# Nanobody mutations at a β-sheet site on UPF0235 protein CR990_00020

An isoleucine on a β-strand marks this site on the bacterial UPF0235 protein CR990_00020, offering a binder both a hydrophobic side chain and a backbone available for hydrogen bonding.

Target sequence: MTGAANADWLEENAEGLVLRIYVQPRASRNAVAGVHDSRLKLRLAAPPVDGAANKMCLKYLAKLLKRPKSDLEIISGASSRNKRIFCRVPDAAARRAAVNGLLDLAGQGRAEHFSGP

Starting nanobody: QVQLQESGGGLVQPGGSLRLSCAASGRTDDNNTMGWFRQAPGKGREFVASIIVRNGVTDYTDSVKGRFTISRDNAKNTMYLQMNNLKPEDTATYYCARVEGNRLLRRPSDYDHWGQGTQVTVSS

In silico complex, binder last:
């Protein structure tokens, strides 16, 4: 089963995750800032030059996903604020955990999920 | 060094199906992107679909979404294009193409290696 969509900005296949990202550089700190135009919005503490913003984008996403940077790759939009990024997560259980974690960070966690009082 | 050979073209009626194949020889690693382009008489080469071989991520031009499926079989070093519900406007010479790197690429100039083409004709 490949290519399933979990949100407009998040797809998975058997090899990993495809993220649609909107990058806002020149931030005071790295942060997930919700969803913007069907993309996960990231504020990045980096100057608005392609190399620096791209490097910070991959570094921050790797941290959020708890994956090494070598598992992440910009597959579209290296010179654009609108990027598509692949994260390699071939293990299905790890991939589902990563999907759930990203949805929670974006404020799109499952409604049936209960946390205590 | 990389050589590409298309096959599977032919004549079909509107609504028919064909499966194109692109066999790659030489390089066998998965650090590449492969694509299908088509060229109708009097036109330039038009992007149809692409796949990043390592991770299976695909891209399609709008006019073929839902009708065409690109896939690959890494064990056979072969990429495929399943073409369903074919229309007369799909008539063209179809080319496979390859480039190093893992990027979704749509321009013919983005690709370094090309096959010789296979004819697809959709006609009553």
């Amino acid at each position: 089963m490949t290519g399933a969509a979990n949100a407009d900005w998040l797809e998975e296949n058997a090899e990993g995750l495809v993220l649609r990202i909107y990058v806002q550089p020149r931030a005071s700190r790295n942060a997930v800032a919700g969803v913007h135009d069907s993309r996960l919005k990231l504020r990045l503490a980096a100057p608005p030059v392609d190399g620096a913003a791209n490097k910070m984008c991959l570094k921050y996403l790797a941290k959020l996903l708890k994956r090494p940077k070598s598992d992440l790759e910009i597959i579209s939009g290296a010179s654009s604020r609108n990027k598509r990024i692949f994260c390699r997560v071939p293990d299905a259980a790890a991939r589902r955990a990563a999907v759930n974690g990203l949805l929670d960070l974006a404020g799109q966690g499952r409604a049936e999920h209960f946390s205590g009082p | 060094q990389v050589q590409l050979q298309e096959s599977g073209g032919g004549l079909v009626q509107p609504g028919g199906s064909l499966r194109l194949s692109c066999a790659a020889s030489g390089r066998t690693d998965d650090n590449n992107t492969m694509g299908w382009f088509r060229q109708a008489p009097g036109k330039g080469r038009e992007f149809v679909a692409s796949i990043i071989v390592r991770n299976g991520v695909t891209d399609y031009t709008d006019s073929v979404k839902g009708r065409f499926t690109i896939s690959r079989d890494n064990a056979k070093n072969t990429m495929y294009l399943q073409m369903n519900n074919l229309k007369p406007e799909d008539t063209a010479t179809y080319y496979c193409a390859r480039v190093e790197g893992n990027r979704l690429l749509r321009r013919p100039s983005d690709y370094d290696h090309w096959g010789q083409g296979t004819q697809v004709t959709v006609s009553s």

Numbering is sequential along each chain and follows no antibody scheme. All structures and binding changes come from a prediction model's assessment of each interface, and none is measured.

That isoleucine is target I75. In the starting binder's CDR2, I52 rests against it, V57 lies across target V18, I75 and F86, and N55 meets F86 and makes a backbone hydrogen bond to target N13. In CDR3, N102 hydrogen-bonds to target E73, while L104 contacts target I75 and R84 and pairs its backbone with that of I75. All mutations are in the binder.

## 1. R54L

R54L, in CDR2, is predicted to impair binding. Both side chains only graze target E15, so direct contacts explain little, though losing a positive charge near target glutamates may matter. The starting design remains the running best.

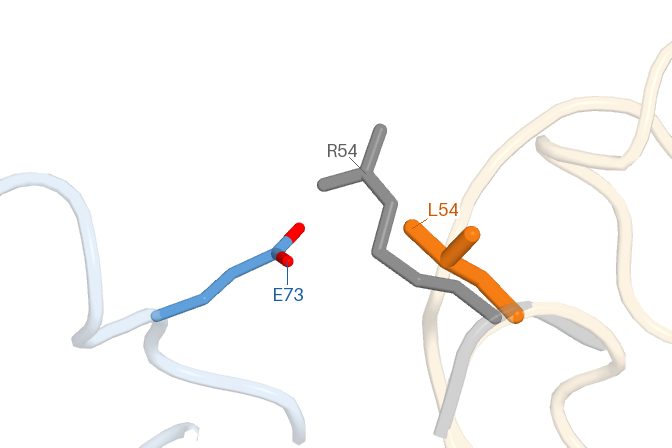
R54L near target E73, with the old side chain gray, the new one orange and the target blue. Here and below, any dashes link polar atoms that lie close in one sampled model; the text follows the consensus of the predictions, so the two can differ.

## 2. V57E

With V57E, predicted affinity falls sharply. Valine covers target V18, I75 and F86, whereas the glutamate variant cannot be placed reliably. Burying a charge in this hydrophobic patch is probably costly, and valine stays.

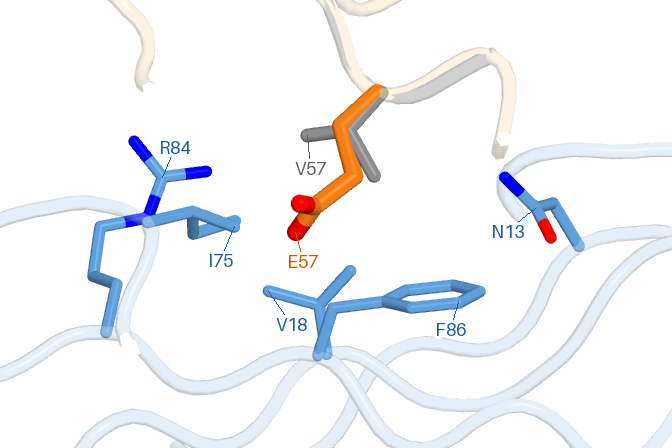
V57E laid onto the earlier pose, with target V18, I75 and F86.

## 3. N55G and R103S

Pairing N55G with the CDR3 mutation R103S is predicted to be strongly deleterious. Beforehand, N55 engages target N13 and F86, and R103 skims target I74 and I75; afterwards, the pose is uncertain. Glycine may loosen CDR2, but either mutation could be responsible, and neither is kept.

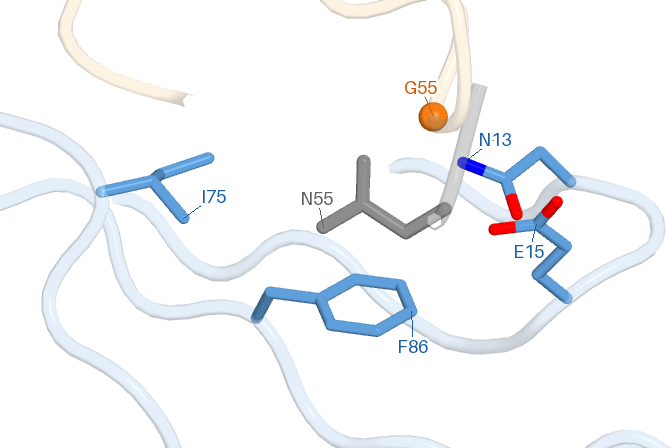
N55G beside target N13, I75 and F86.

## 4. G56K and L104V

The design with G56K and L104V outperforms the start in silico and becomes the running best. In CDR2, glycine hardly reaches target N13, while lysine lies against target E15, an acidic loop residue that suits its charge. V104 keeps leucine's backbone bond to target I75 and its contacts with I75 and R84. This comparison cannot divide the credit.

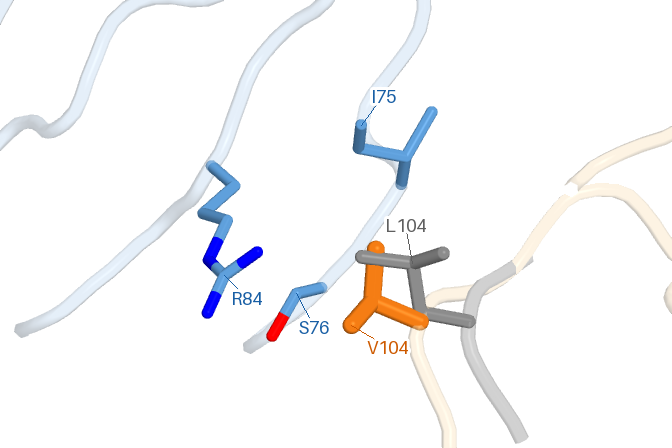
L104V with target I75, S76 and R84.

## 5. I52L and V104L

Predicted affinity rises with I52L and the reversion V104L, and both carry forward. L52 meets target I75 as isoleucine does, and L104 adds target S76 to valine's contacts. Target E73 also changes partners, losing its hydrogen bond to binder N102 and gaining a salt bridge with binder R54. Better packing is plausible, but neither mutation is isolated.

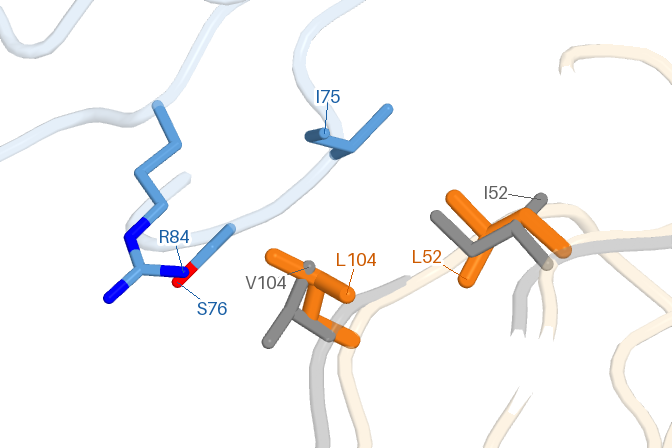
V104L and I52L around target I75, S76 and R84.

## 6. K56G

The reversion K56G makes the nanobody less likely to bind, by the model. Lysine only brushes target N13 and E15 in the running best, and glycine retains just the faint N13 contact. This single change supports keeping lysine, perhaps because attraction to E15 works without close packing.

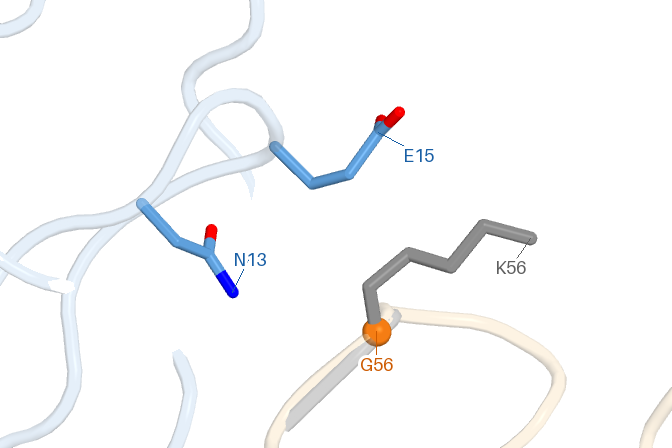
K56G near target N13 and E15.

## 7. N55M and N102Y

Together, N55M and N102Y are predicted to impair binding. Methionine keeps the contacts with target N13 and F86 and adds E73 and I75, while position 102 stays at the fringe of the interface. However, binder R54 loses its salt bridge to E73, and binder V57 comes off I75. These losses may outweigh the added packing, and the pair is dropped.

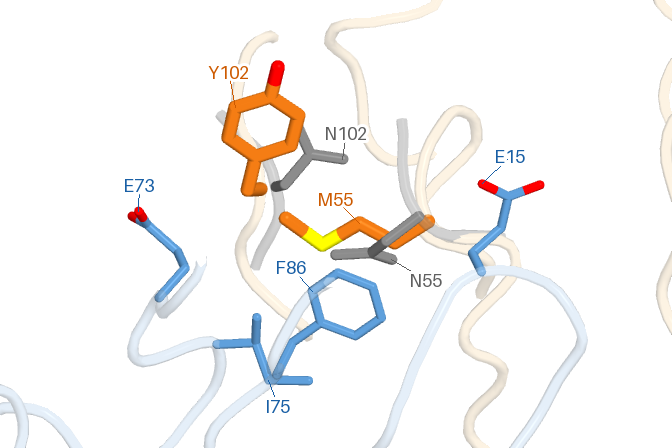
N55M and N102Y with target E73, I75 and F86.

## 8. K56H and R103F

Combining K56H with R103F lowers predicted affinity steeply. The original contacts are light, K56 with target N13 and E15 and R103 with target I75, and the variant has no dependable pose. Lost positive charge could matter at either position, but the contacts do not explain so large a fall.

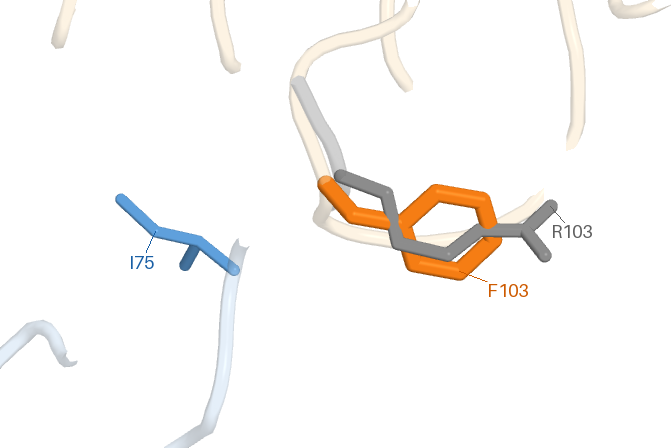
R103F laid onto the earlier pose beside target I75.

## 9. V57I and R103G

V57I with R103G badly underperforms in silico, and the model settles on no clear complex. Isoleucine may crowd the space valine fills among target V18, I75 and F86. Glycine replaces an arginine that only grazes I75, but could make CDR3 too flexible. The two effects cannot be separated.

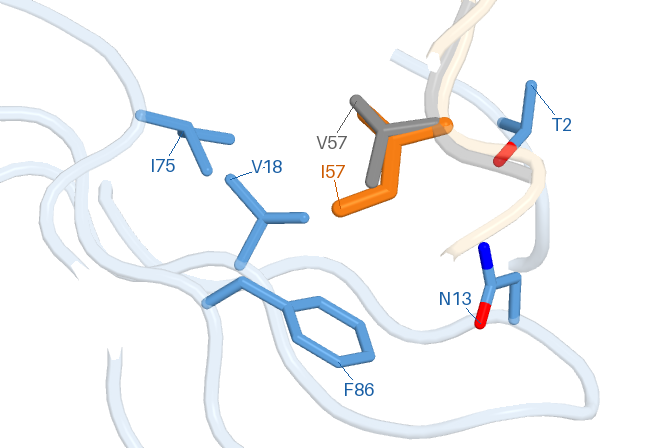
V57I overlaid on the earlier pose, with target V18, I75 and F86.

## 10. K56G and R103L

K56G plus R103L is predicted to be highly deleterious, leaving the pose unresolved. K56G alone costs less in design 6, which implicates R103L in the further loss. The arginine's marginal contact with target I75 does not account for this; its charge or an influence on loop shape might.

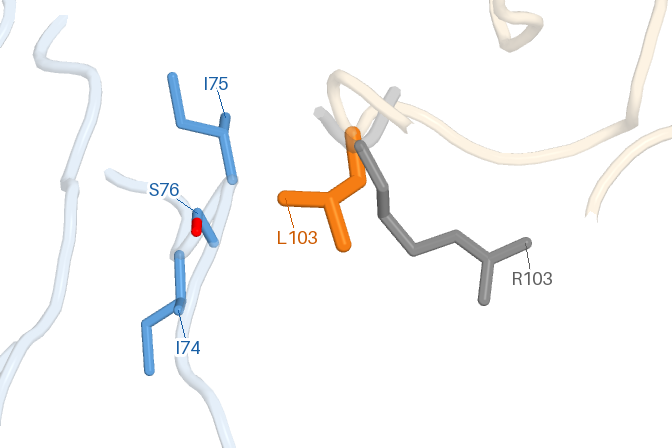
R103L laid onto the earlier pose along target I74, I75 and S76.

## 11. R54K and V57L

With R54K and V57L, the nanobody is far less likely to bind, by the model. In the running best, R54 forms a salt bridge with target E73 and V57 covers target V18, I75 and F86; the variant has no reliable placement. Charge and hydrophobicity are preserved, suggesting that shape matters at one or both positions. Design 5 remains the running best.

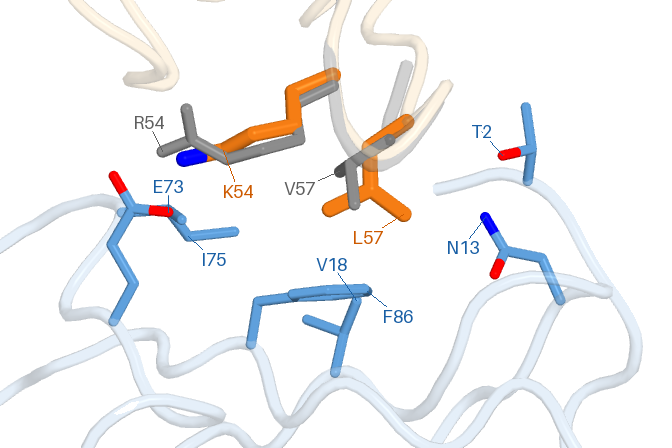
V57L and R54K with target V18, E73, I75 and F86.

## 12. N55Y

N55Y is predicted to improve binding and joins the running best. Tyrosine retains the backbone bond to target N13 and the contact with F86, extends over target I75 and E73, and hydrogen-bonds to E73. A ring with a polar tip seems well matched to a hydrophobic patch bordered by an acid.

Nearby, binder K56 gains a salt bridge with target E15, and binder N102 regains its bond to E73. Binder R54 and V57 lose their links to E73 and I75 respectively, as in design 7, so those losses can evidently be offset.

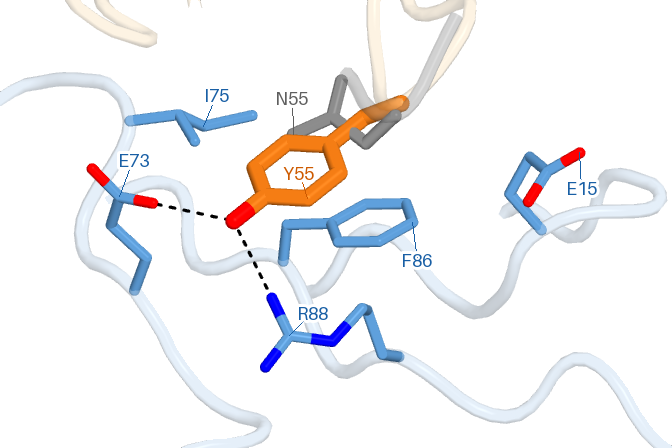
N55Y among target E73, I75, F86 and R88.

## 13. V57M

Predicted affinity drops sharply with V57M. Valine sits against target V18 and F86, and the methionine variant yields no trustworthy pose. Since methionine is also hydrophobic, the position appears to need a compact shape as well as nonpolar character.

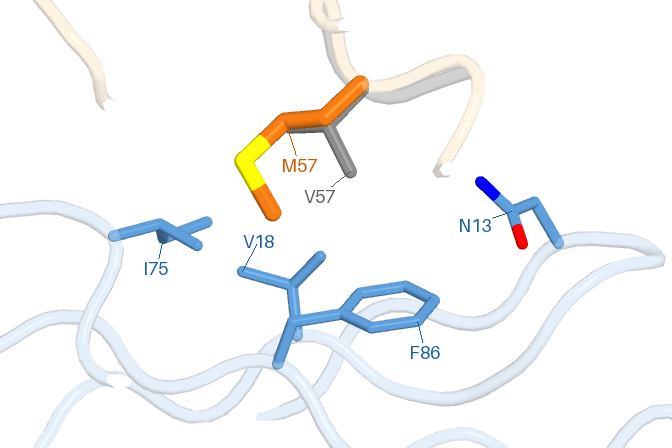
V57M laid onto the earlier pose, with target V18, I75 and F86.

## 14. Y55I

Y55I is predicted to impair binding severely. Isoleucine holds on to target N13 and F86 but gives up tyrosine's contact with I75 and its packing and hydrogen bond with E73. Binder N102 also loses its bond to E73, and the returning salt bridge from binder R54 does not compensate. Tyrosine's reach and hydroxyl probably both contribute.

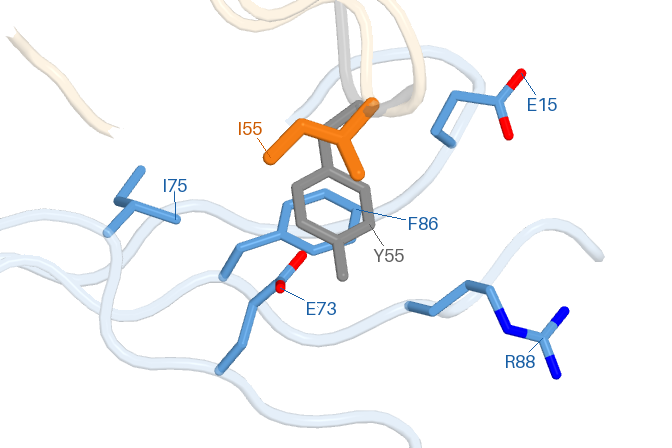
Y55I with target E73, I75 and F86.

## 15. Y55R and L104Y

The design carrying Y55R and L104Y greatly underperforms in silico and cannot be placed with confidence. It replaces both the ring spanning target E73, I75 and F86 and the leucine against target I75, S76 and R84. Arginine could in principle pair with E73, but its own effect is hidden by the second mutation.

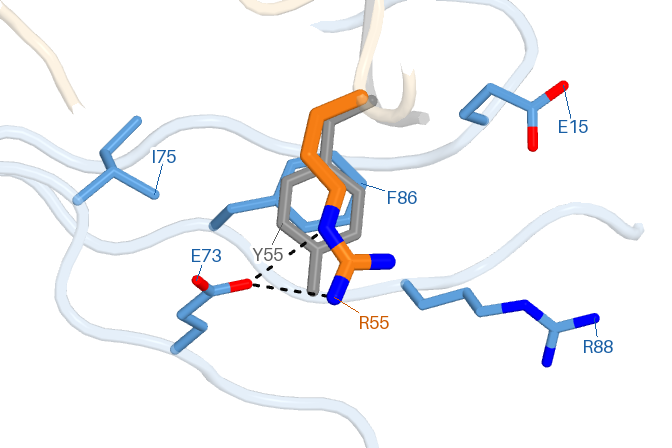
Y55R near target E73, I75, F86 and R88.

## 16. D59P and L104W

D59P, in CDR2, and L104W are together predicted to be strongly deleterious, and the nanobody adopts a different pose. Position 59 trades a glancing contact with target R84 for one with target N6. W104 leaves the I75 strand for target E12, R96 and V99, with a backbone hydrogen bond to target N100. Tryptophan may be too bulky for the original site, or proline may distort the binder's backbone.

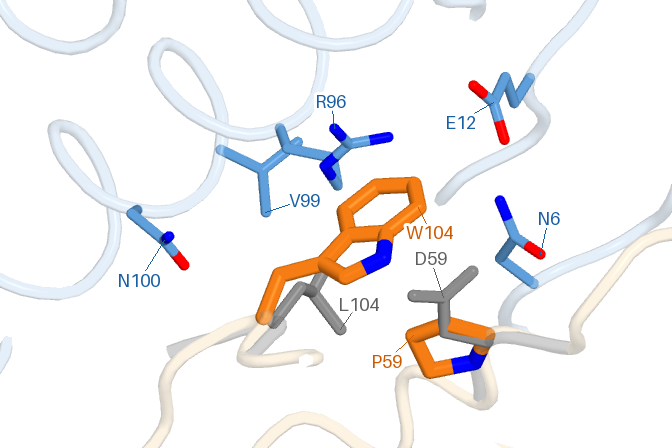
L104W and D59P with target N6, E12, R96, V99 and N100, the old binder laid onto the new pose.

## 17. N102V and L104I

Predicted affinity falls with N102V and L104I. Valine cannot make asparagine's side-chain hydrogen bond to target E73 and only skims E73 and I75. I104 keeps leucine's backbone bond and its contacts with target I75, S76 and R84. The missing E73 bond is the visible suspect, although altered branching at 104 could contribute.

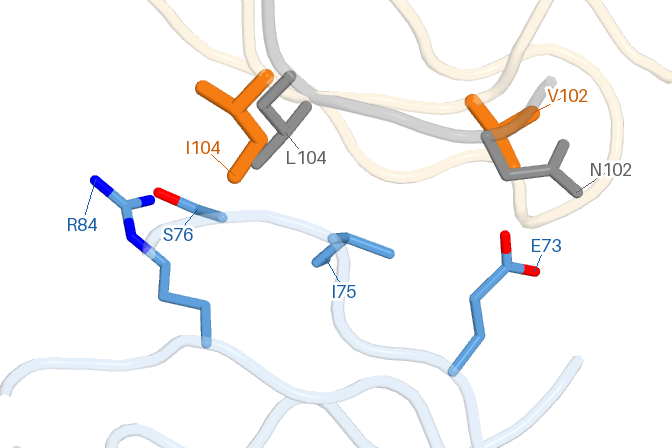
L104I and N102V with target E73, I75, S76 and R84.

## 18. R54Y and L104Y

R54Y with L104Y leaves the nanobody much less likely to bind, by the model, and its pose uncertain. R54 has only a slight contact with target E15 in the running best, whereas L104 is seated on the I75 strand. Every design with an aromatic residue at 104 fares poorly, suggesting crowding, but each carries another mutation.

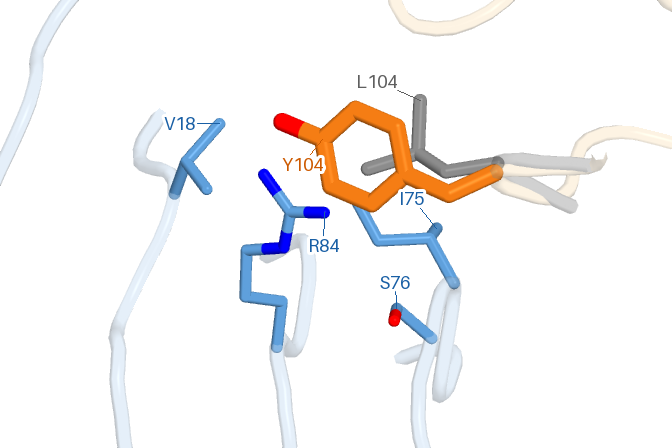
L104Y overlaid on the earlier pose, with target I75, S76 and R84.

## What the target wants from a binder

Design 12 is the best overall. It carries I52L, G56K and N55Y, has a confidently modelled interface, and far outperforms the start in silico.

Final sequence: QVQLQESGGGLVQPGGSLRLSCAASGRTDDNNTMGWFRQAPGKGREFVASILVRYKVTDYTDSVKGRFTISRDNAKNTMYLQMNNLKPEDTATYYCARVEGNRLLRRPSDYDHWGQGTQVTVSS

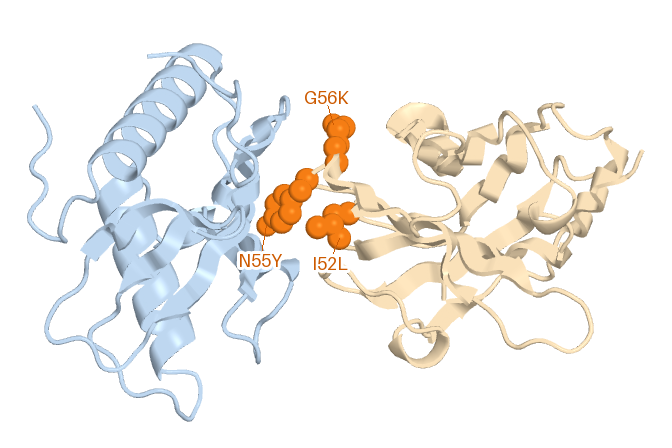
The final complex, with the target pale blue, the binder pale orange and side chains that differ from the start as orange spheres.

The predictions favor close hydrophobic cover of target V18, I75 and F86, with polar partners for the neighboring glutamates. Single mutations give the clearest support to tyrosine at binder position 55, spanning I75 and F86 while bonding to E73; lysine at 56, paired with E15; and a compact valine at 57, against V18 and F86.

On evidence from paired mutations, they also favor leucines at 52 and 104 against target I75, with the backbone bond from 104 intact, and asparagine at 102 as a hydrogen-bond donor to E73. The binder's arginines at 54 and 103 look worth keeping despite their sparse final contacts, since every design replacing either has lower predicted affinity.

The predictions disfavor a charged or longer side chain at 57, a branched aliphatic in place of tyrosine at 55, glycine at 56 and, less certainly, aromatic bulk at 104.